The target is a transcriptional regulator from Bacilli.

Target sequence: MKQKQYAKIIREKRKALGWTQKELAEKIFSTQQAVARWENSVTEPNLESLTALSKALGVPVSHFLDEEMVEAEEDFLTLYRSLSPHDRERTIDYMKLLKKQESERNNFFTY

Starting minibinder sequence: MSEEERRRNRELAKKQMHVIQQIAENPRVPKARKIRYLEGVIRETPHPIVRQYARILLGDVKAQ

Co-folded model of the target and the binder:
Amino acid sequence: MKQKQYAKIIREKRKALGWTQKELAEKIFSTQQAVARWENSVTEPNLESLTALSKALGVPVSHFLDEEMVEAEEDFLTLYRSLSPHDRERTIDYMKLLKKQESERNNFFTY
Amino acid sequence: MSEEERRRNRELAKKQMHVIQQIAENPRVPKARKIRYLEGVIRETPHPIVRQYARILLGDVKAQ
Repeated sequence: MKQKQYAKIIREKRKALGWTQKELAEKIFSTQQAVARWENSVTEPNLESLTALSKALGVPVSHFLDEEMVEAEEDFLTLYRSLSPHDRERTIDYMKLLKKQESERNNFFTY
Repeated sequence: MSEEERRRNRELAKKQMHVIQQIAENPRVPKARKIRYLEGVIRETPHPIVRQYARILLGDVKAQ
């Protein structure tokens, strides 16, 4: 409920291997901040990151996924395709804005 | 689609994710066979997340 499945698994497996967040980040070509954010359920790792995490931690990619991650992708595509071309463009613009705002927050704060 | 159908689809997608990873990572399967298999998954899977993952795996296999 509060903690996502991927966050719990990343932290538990990393600790079982005796790695710091920085060491895990180095093995998957990411940053300590990204690992910290995943472990605290602040951001969701994308599928490329989950593939790298799977290799580094020895956990199948499917084990990181909860129902929301699988379902949301299908629901998003269905809804997006149902929109007018104009509304699709606005949707993408808003997503870009949210991504920029997220990046700006992360530059000022560390979890 | 009903809640039960959605649940079943999620479980099928996760199962397929697991199976394609096992094949892609199996050192006993020749590279050419992995490529043909993953291309078939990309073409035929009804699950967008499986297609996306199969494309990632295909890229990894081709880079080997």

All structures and binding effects described here were predicted by a model, and none should be taken as an experimental result.

## Mutant 1: R6G

In the starting design, which served as the first parent, R6 on the binder's first helix formed a salt bridge with the target's E71. Substituting glycine brought a large predicted loss in binding, and the parent was kept. The mutant could not be placed reliably on the target. Glycine removes the positive charge and also tends to destabilize helices, so either effect may have contributed.

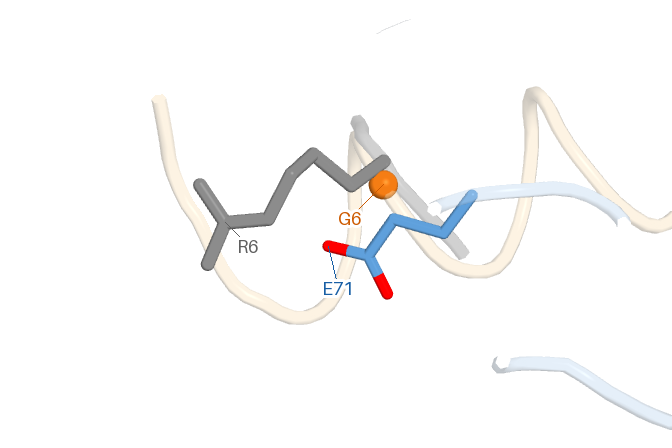
R6G is overlaid on the parent's pose near target E71, with the old side chain in gray, the new residue in orange and the target in blue. In every panel, a dashed line is a polar contact in that particular model; a bond that most other predictions lack is treated as absent in the text.

## Mutant 2: H18L and Q21M

Both substitutions fell in helix 1, where H18 and Q21 rested against the target's P60. Q21 also hydrogen-bonded to the target's S54 and the backbone of its V61. Computed binding went down sharply, and the pair was dropped. No dependable binding arrangement emerged. Methionine cannot reproduce the hydrogen bonds of a glutamine amide, which is a plausible cause, although the share of each substitution is unknown.

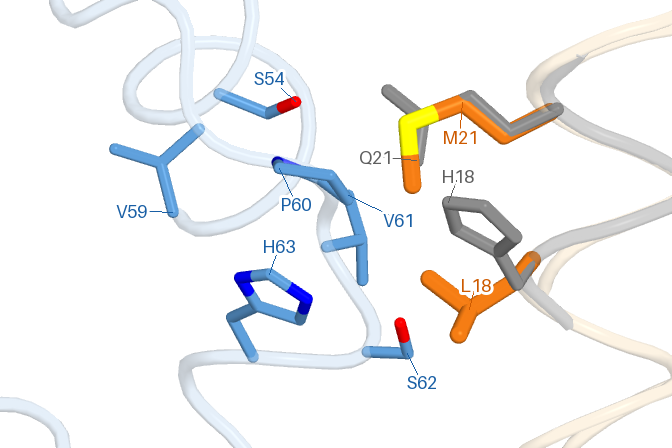
H18L and Q21M are superimposed on the parent's pose, beside target S54 and the stretch from V59 to H63.

## Mutant 3: E25Q

The binder's E25, in helix 1, only grazed the target's K55. With glutamine there, predicted affinity was lower, so the parent stayed. Q25 made no lasting contact with the target, while binder M17 began packing against target L65. Opposite charges attract even without a close salt bridge, and neutralizing the glutamate may have removed a useful pull toward K55.

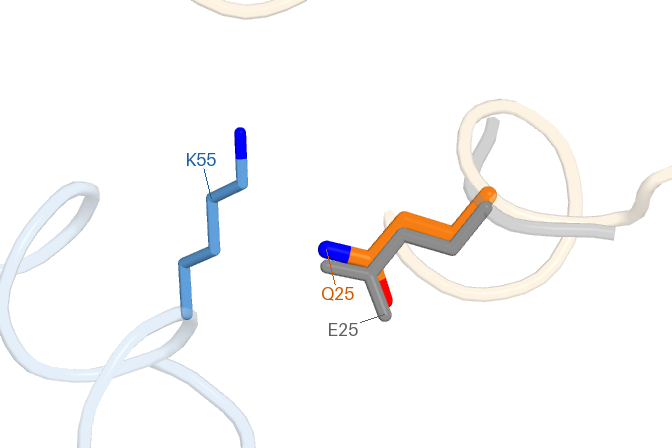
E25Q is shown with target K55.

## Mutant 4: Q21G and E25P

This mutant changed the binder's Q21, which contacted target S54, P60 and V61, together with E25, at the fringe of target K55. The result was a large predicted loss, and neither substitution was retained. The model found no convincing complex. Glycine gives up the amide's hydrogen bonds, and proline both removes the charge and can disrupt a helix. Any of these could have mattered.

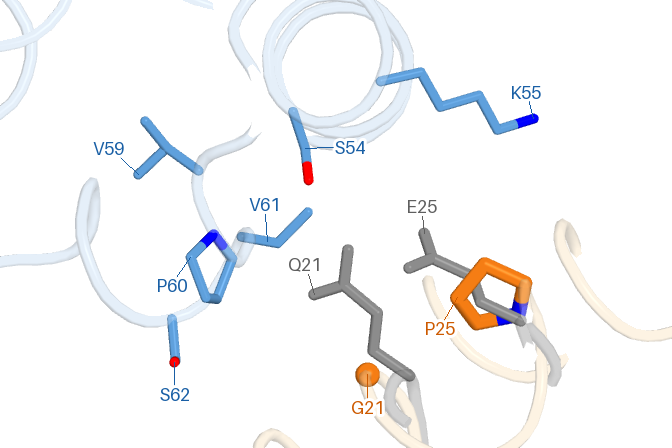
Q21G and E25P are laid onto the parent's pose, with target S54, K55 and V59 to S62.

## Mutant 5: R6H and Y53D

Here the substitutions lay on different binder helices. R6 in helix 1 paired with target E71, and Y53 in helix 3 packed against target T51 and V61. Predicted affinity was far lower, leaving the parent in place. The mutant's position on the target was uncertain. Histidine is shorter than arginine and mostly uncharged, while aspartate puts a charge where an aromatic ring had covered nonpolar surface. Both are plausible liabilities, but this mutant could not separate them.

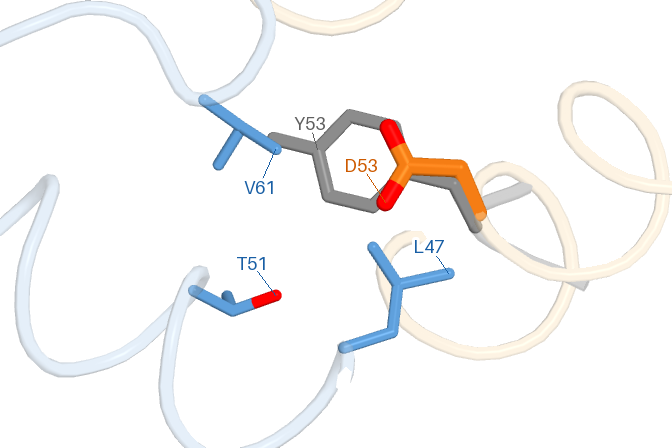
Y53D is overlaid on the parent's pose, next to target L47, T51 and V61.

## Mutant 6: Q52R

Q52, on the binder's third helix, lay against the target's L47. Computed binding went up with arginine, and this mutant became the parent. R52 kept the L47 contact and added a salt bridge to target E73. Arginine can pack with its hydrocarbon stem while its charged tip reaches an acid. That may have helped in this parent, though a new contact alone does not establish the cause of a gain.

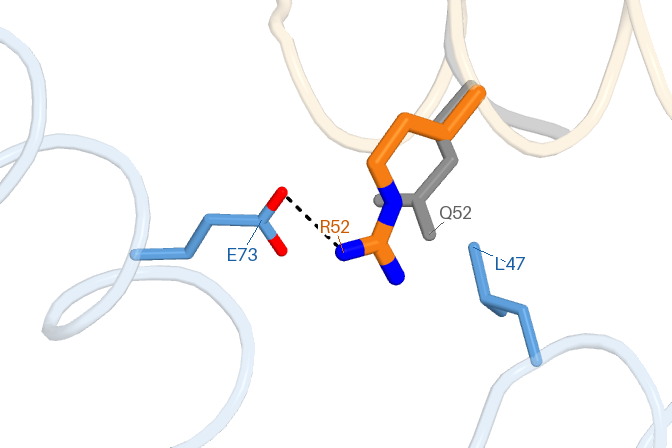
Q52R is shown with target L47 and E73.

## Mutant 7: I49A

The binder's I49, also in helix 3, packed against the target's L65 and V70. Trimming it to alanine sent computed binding steeply down, and isoleucine was kept. There was no trustworthy model of the bound mutant. Alanine suits helices well, so the likelier explanation is lost hydrophobic packing: a single methyl group cannot fill the space that isoleucine occupied against these two nonpolar residues.

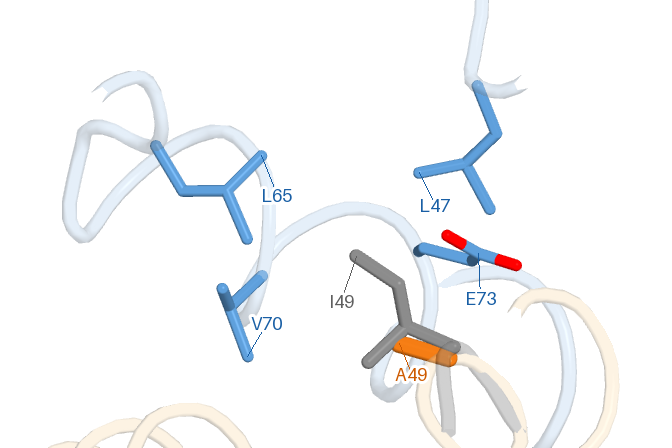
I49A is superimposed on the parent's pose, among target L47, L65, V70 and E73.

## Mutant 8: I23T and D60E

I23 in binder helix 1 had no stable contact with the target. D60 in helix 3 had formed a salt bridge with target K55 in the starting design, but in the current parent it only brushed K55 and T51. The pair gave a predicted gain, and both substitutions were carried forward.

E60 formed a salt bridge with K55, T23 still made no consistent target contact, and binder M17 picked up packing against target L65. Glutamate's extra methylene probably made the lysine easier to reach. An indirect contribution from I23T remains possible, since neither substitution was tested alone.

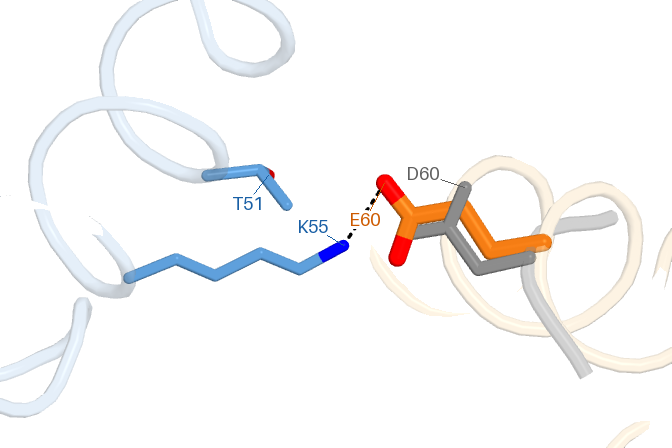
D60E is shown with target T51 and K55.

## Mutant 9: Y53L

In this parent, Y53 on binder helix 3 packed against the target's V61. Leucine in its place made predicted affinity much lower, and the substitution was discarded. The mutant had no well-defined placement on the target. Since leucine is hydrophobic too, nonpolar character alone was apparently insufficient. The reach or flat shape of the tyrosine ring may be needed, which would also fit the earlier mutant containing Y53D.

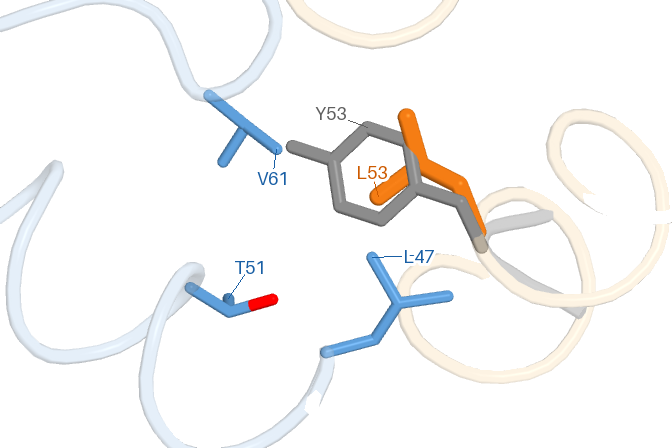
Y53L is laid onto the parent's pose, near target L47, T51 and V61.

## Mutant 10: H18D

The binder's H18 leaned on P60, in a loop of the target. Replacing it with aspartate raised computed binding, making this mutant the new parent. D18 traded the P60 contact for a hydrogen bond to target S62, while binder Q21 lost some packing against target V61. A short carboxylate is a good acceptor for a serine hydrogen bond, and this polar match may have outweighed the lost packing. Leucine, tried here earlier alongside Q21M, could not have offered it.

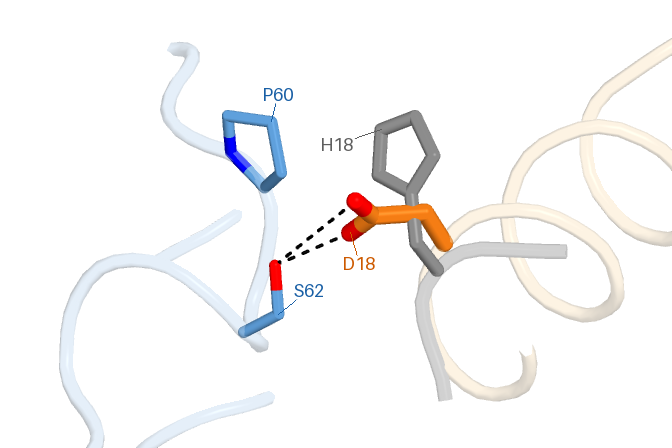
H18D is shown with target P60 and S62.

## Mutant 11: R52E

This substitution reversed the charge of binder R52, which packed against target L47 and E73 and formed a salt bridge with the latter. Predicted affinity was about the same, so the parent stood. E52 still packed on L47, but now placed a negative charge close to E73. That this was tolerated suggests the salt bridge contributed little in this parent, perhaps because surrounding water screened the charges.

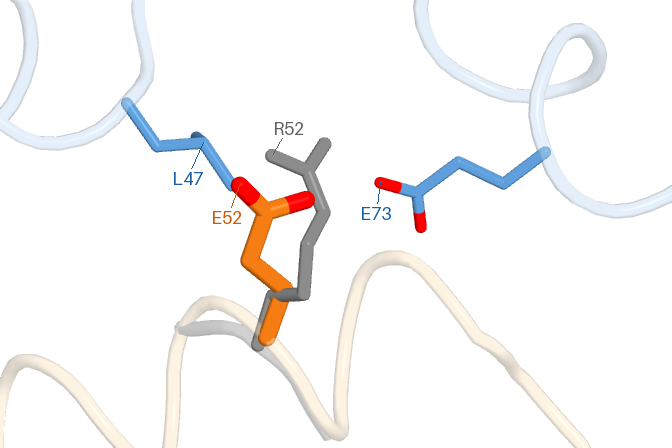
R52E is shown with target L47 and E73.

## Mutant 12: K14T

K14, in binder helix 1, lay across the target's S62 and V70 and hydrogen-bonded to the backbone of its L65. Threonine left computed binding essentially unchanged and was not adopted. The shorter side chain lost the hydrogen bond and made only glancing contact with S62 and V70. Lysine's contacts therefore seemed dispensable, for reasons the modelled structure did not make clear.

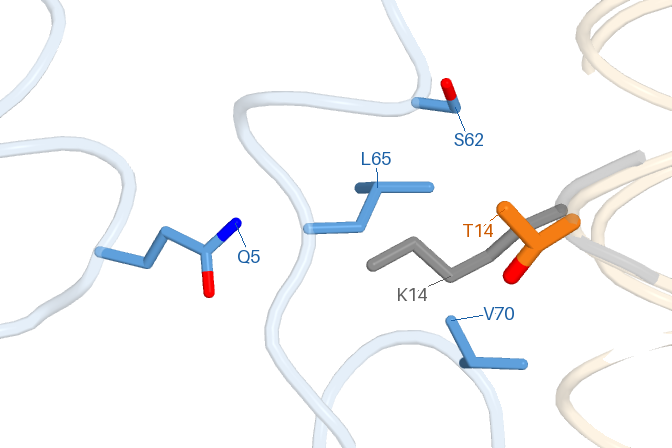
K14T is shown with target Q5, S62, L65 and V70.

## Mutant 13: M17L

In the current parent, M17 on binder helix 1 made only faint contact with target L47, V61, S62 and L65. The change to leucine produced neither a predicted gain nor a loss, and methionine stayed. L17 packed against S62. Exchanging one medium-sized hydrophobic residue for another probably mattered little at a position so loosely engaged.

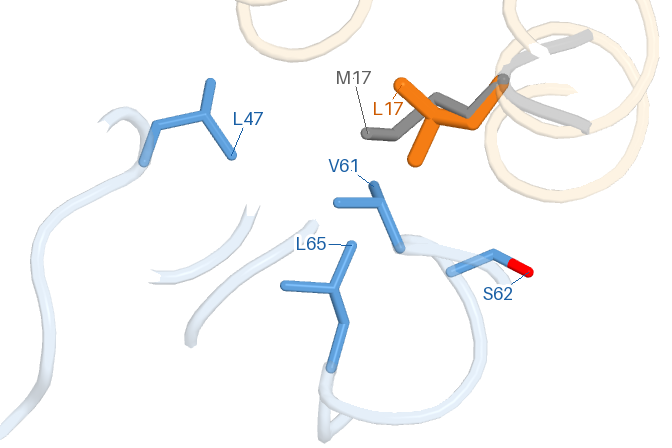
M17L is shown with target L47, V61, S62 and L65.

## Mutant 14: R10N

The binder's R10, in helix 1, packed against target E67, V70 and E71 and formed salt bridges with both glutamates. With asparagine, computed binding held roughly level, and the parent was retained. N10 kept the packing on V70 and E71 and hydrogen-bonded to E71. Both salt bridges disappeared, as did the packing of binder I56 on target T51. A neutral hydrogen-bond donor may have been enough here, particularly with R6 still supplying positive charge nearby.

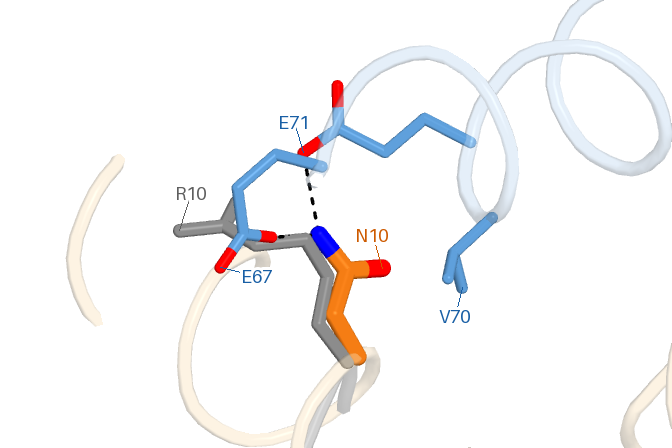
R10N is shown with target E67, V70 and E71.

## Mutant 15: P48Y

P48, in binder helix 3, sat against the target's E73 and E74. Putting tyrosine there made little difference to predicted affinity, and the substitution was not carried forward. Y48 packed on target E74 and L77, while binder N9 lost its hydrogen bond to E74. There seemed to be room for a large ring, but its new contact may only have offset those given up.

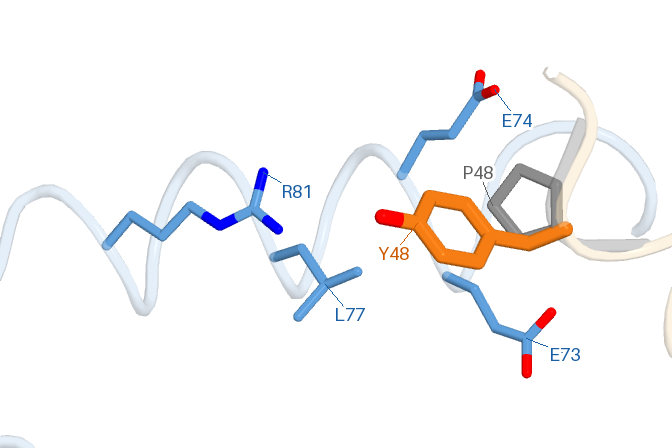
P48Y is shown with target E73, E74, L77 and R81.

## Mutant 16: R52Q

This substitution restored the original glutamine at binder position 52, where arginine contacted target L47 and paired with E73. Computed binding showed no clear change, so R52 remained. Q52 retained only the L47 packing. Although Q52R had given a predicted gain earlier, reversing it now had no matching cost. The substitutions acquired in between may have made arginine less important, but the contacts do not settle the question.

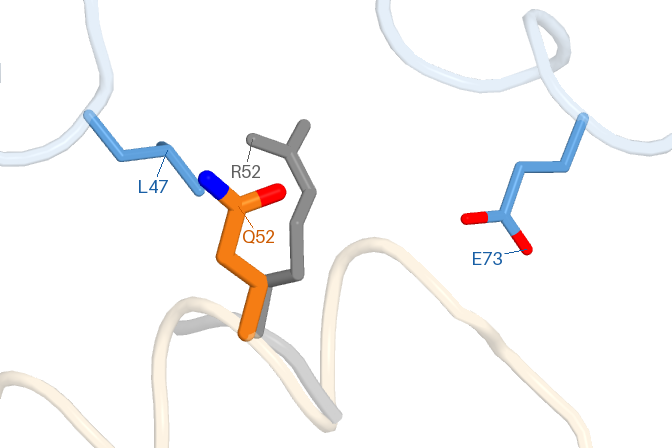
R52Q is shown with target L47 and E73.

## Mutant 17: R52T

Threonine, a small branched residue, replaced binder R52 and its contacts with target L47 and E73. Predicted affinity was comparable to the parent's, and the parent was kept. T52 packed on L47 and hydrogen-bonded to E73. Every residue tried at this position maintained the L47 contact, which suggests that modest packing was sufficient in this parent, whatever the charge.

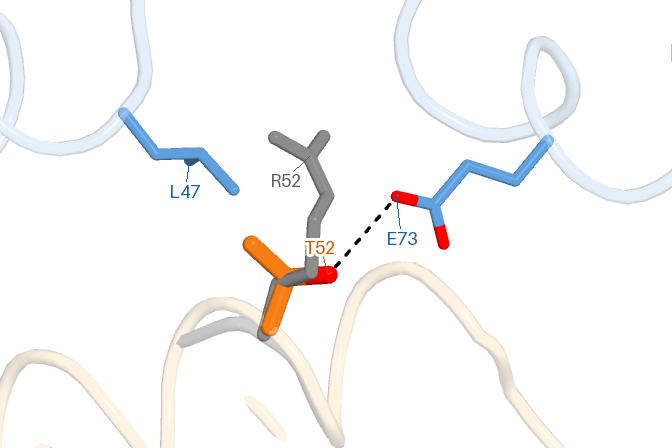
R52T is shown with target L47 and E73.

## The final design

The best design overall was mutant 10, carrying H18D, I23T, Q52R and D60E. Its predicted affinity was far higher than that of the starting design, and its interface was modelled with confidence.

Final sequence: MSEEERRRNRELAKKQMDVIQQTAENPRVPKARKIRYLEGVIRETPHPIVRRYARILLGEVKAQ

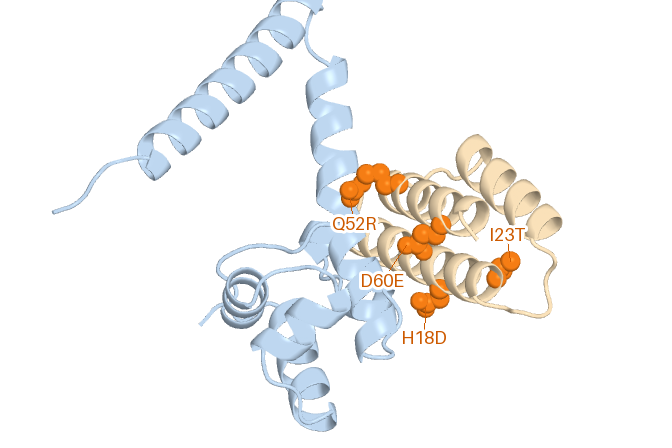
The whole final complex is shown with the target in pale blue, the binder in pale orange and the side chains that differ from the start as orange spheres.

## What the target wants from a binder

The predictions favor substantial hydrophobic side chains on binder helix 3: isoleucine at 49 against target L65 and V70, and tyrosine at 53 against target L47, T51 and V61. Binder I56 packed alongside them on target L47, E48 and T51, but was never varied.

Around this core, they favor matched polar groups. On the binder, that means arginine at 6 for target E71 and D75, aspartate at 18 for target S62, and glutamates at 25 and 60 near target K55. Glutamine at 21, bonded to target S54 and the V61 backbone, also looks worth keeping. The evidence for positions 21 and 60 came only from double substitutions.

Binder positions 10, 14, 17, 48 and 52 accepted the alternatives tried, one at a time, in the final design, so a contact seen in a model need not be essential. The predictions argue against shrinking I49, replacing the ring of Y53, neutralizing E25, or putting glycine or proline at the target-facing positions of helix 1 where they were tried.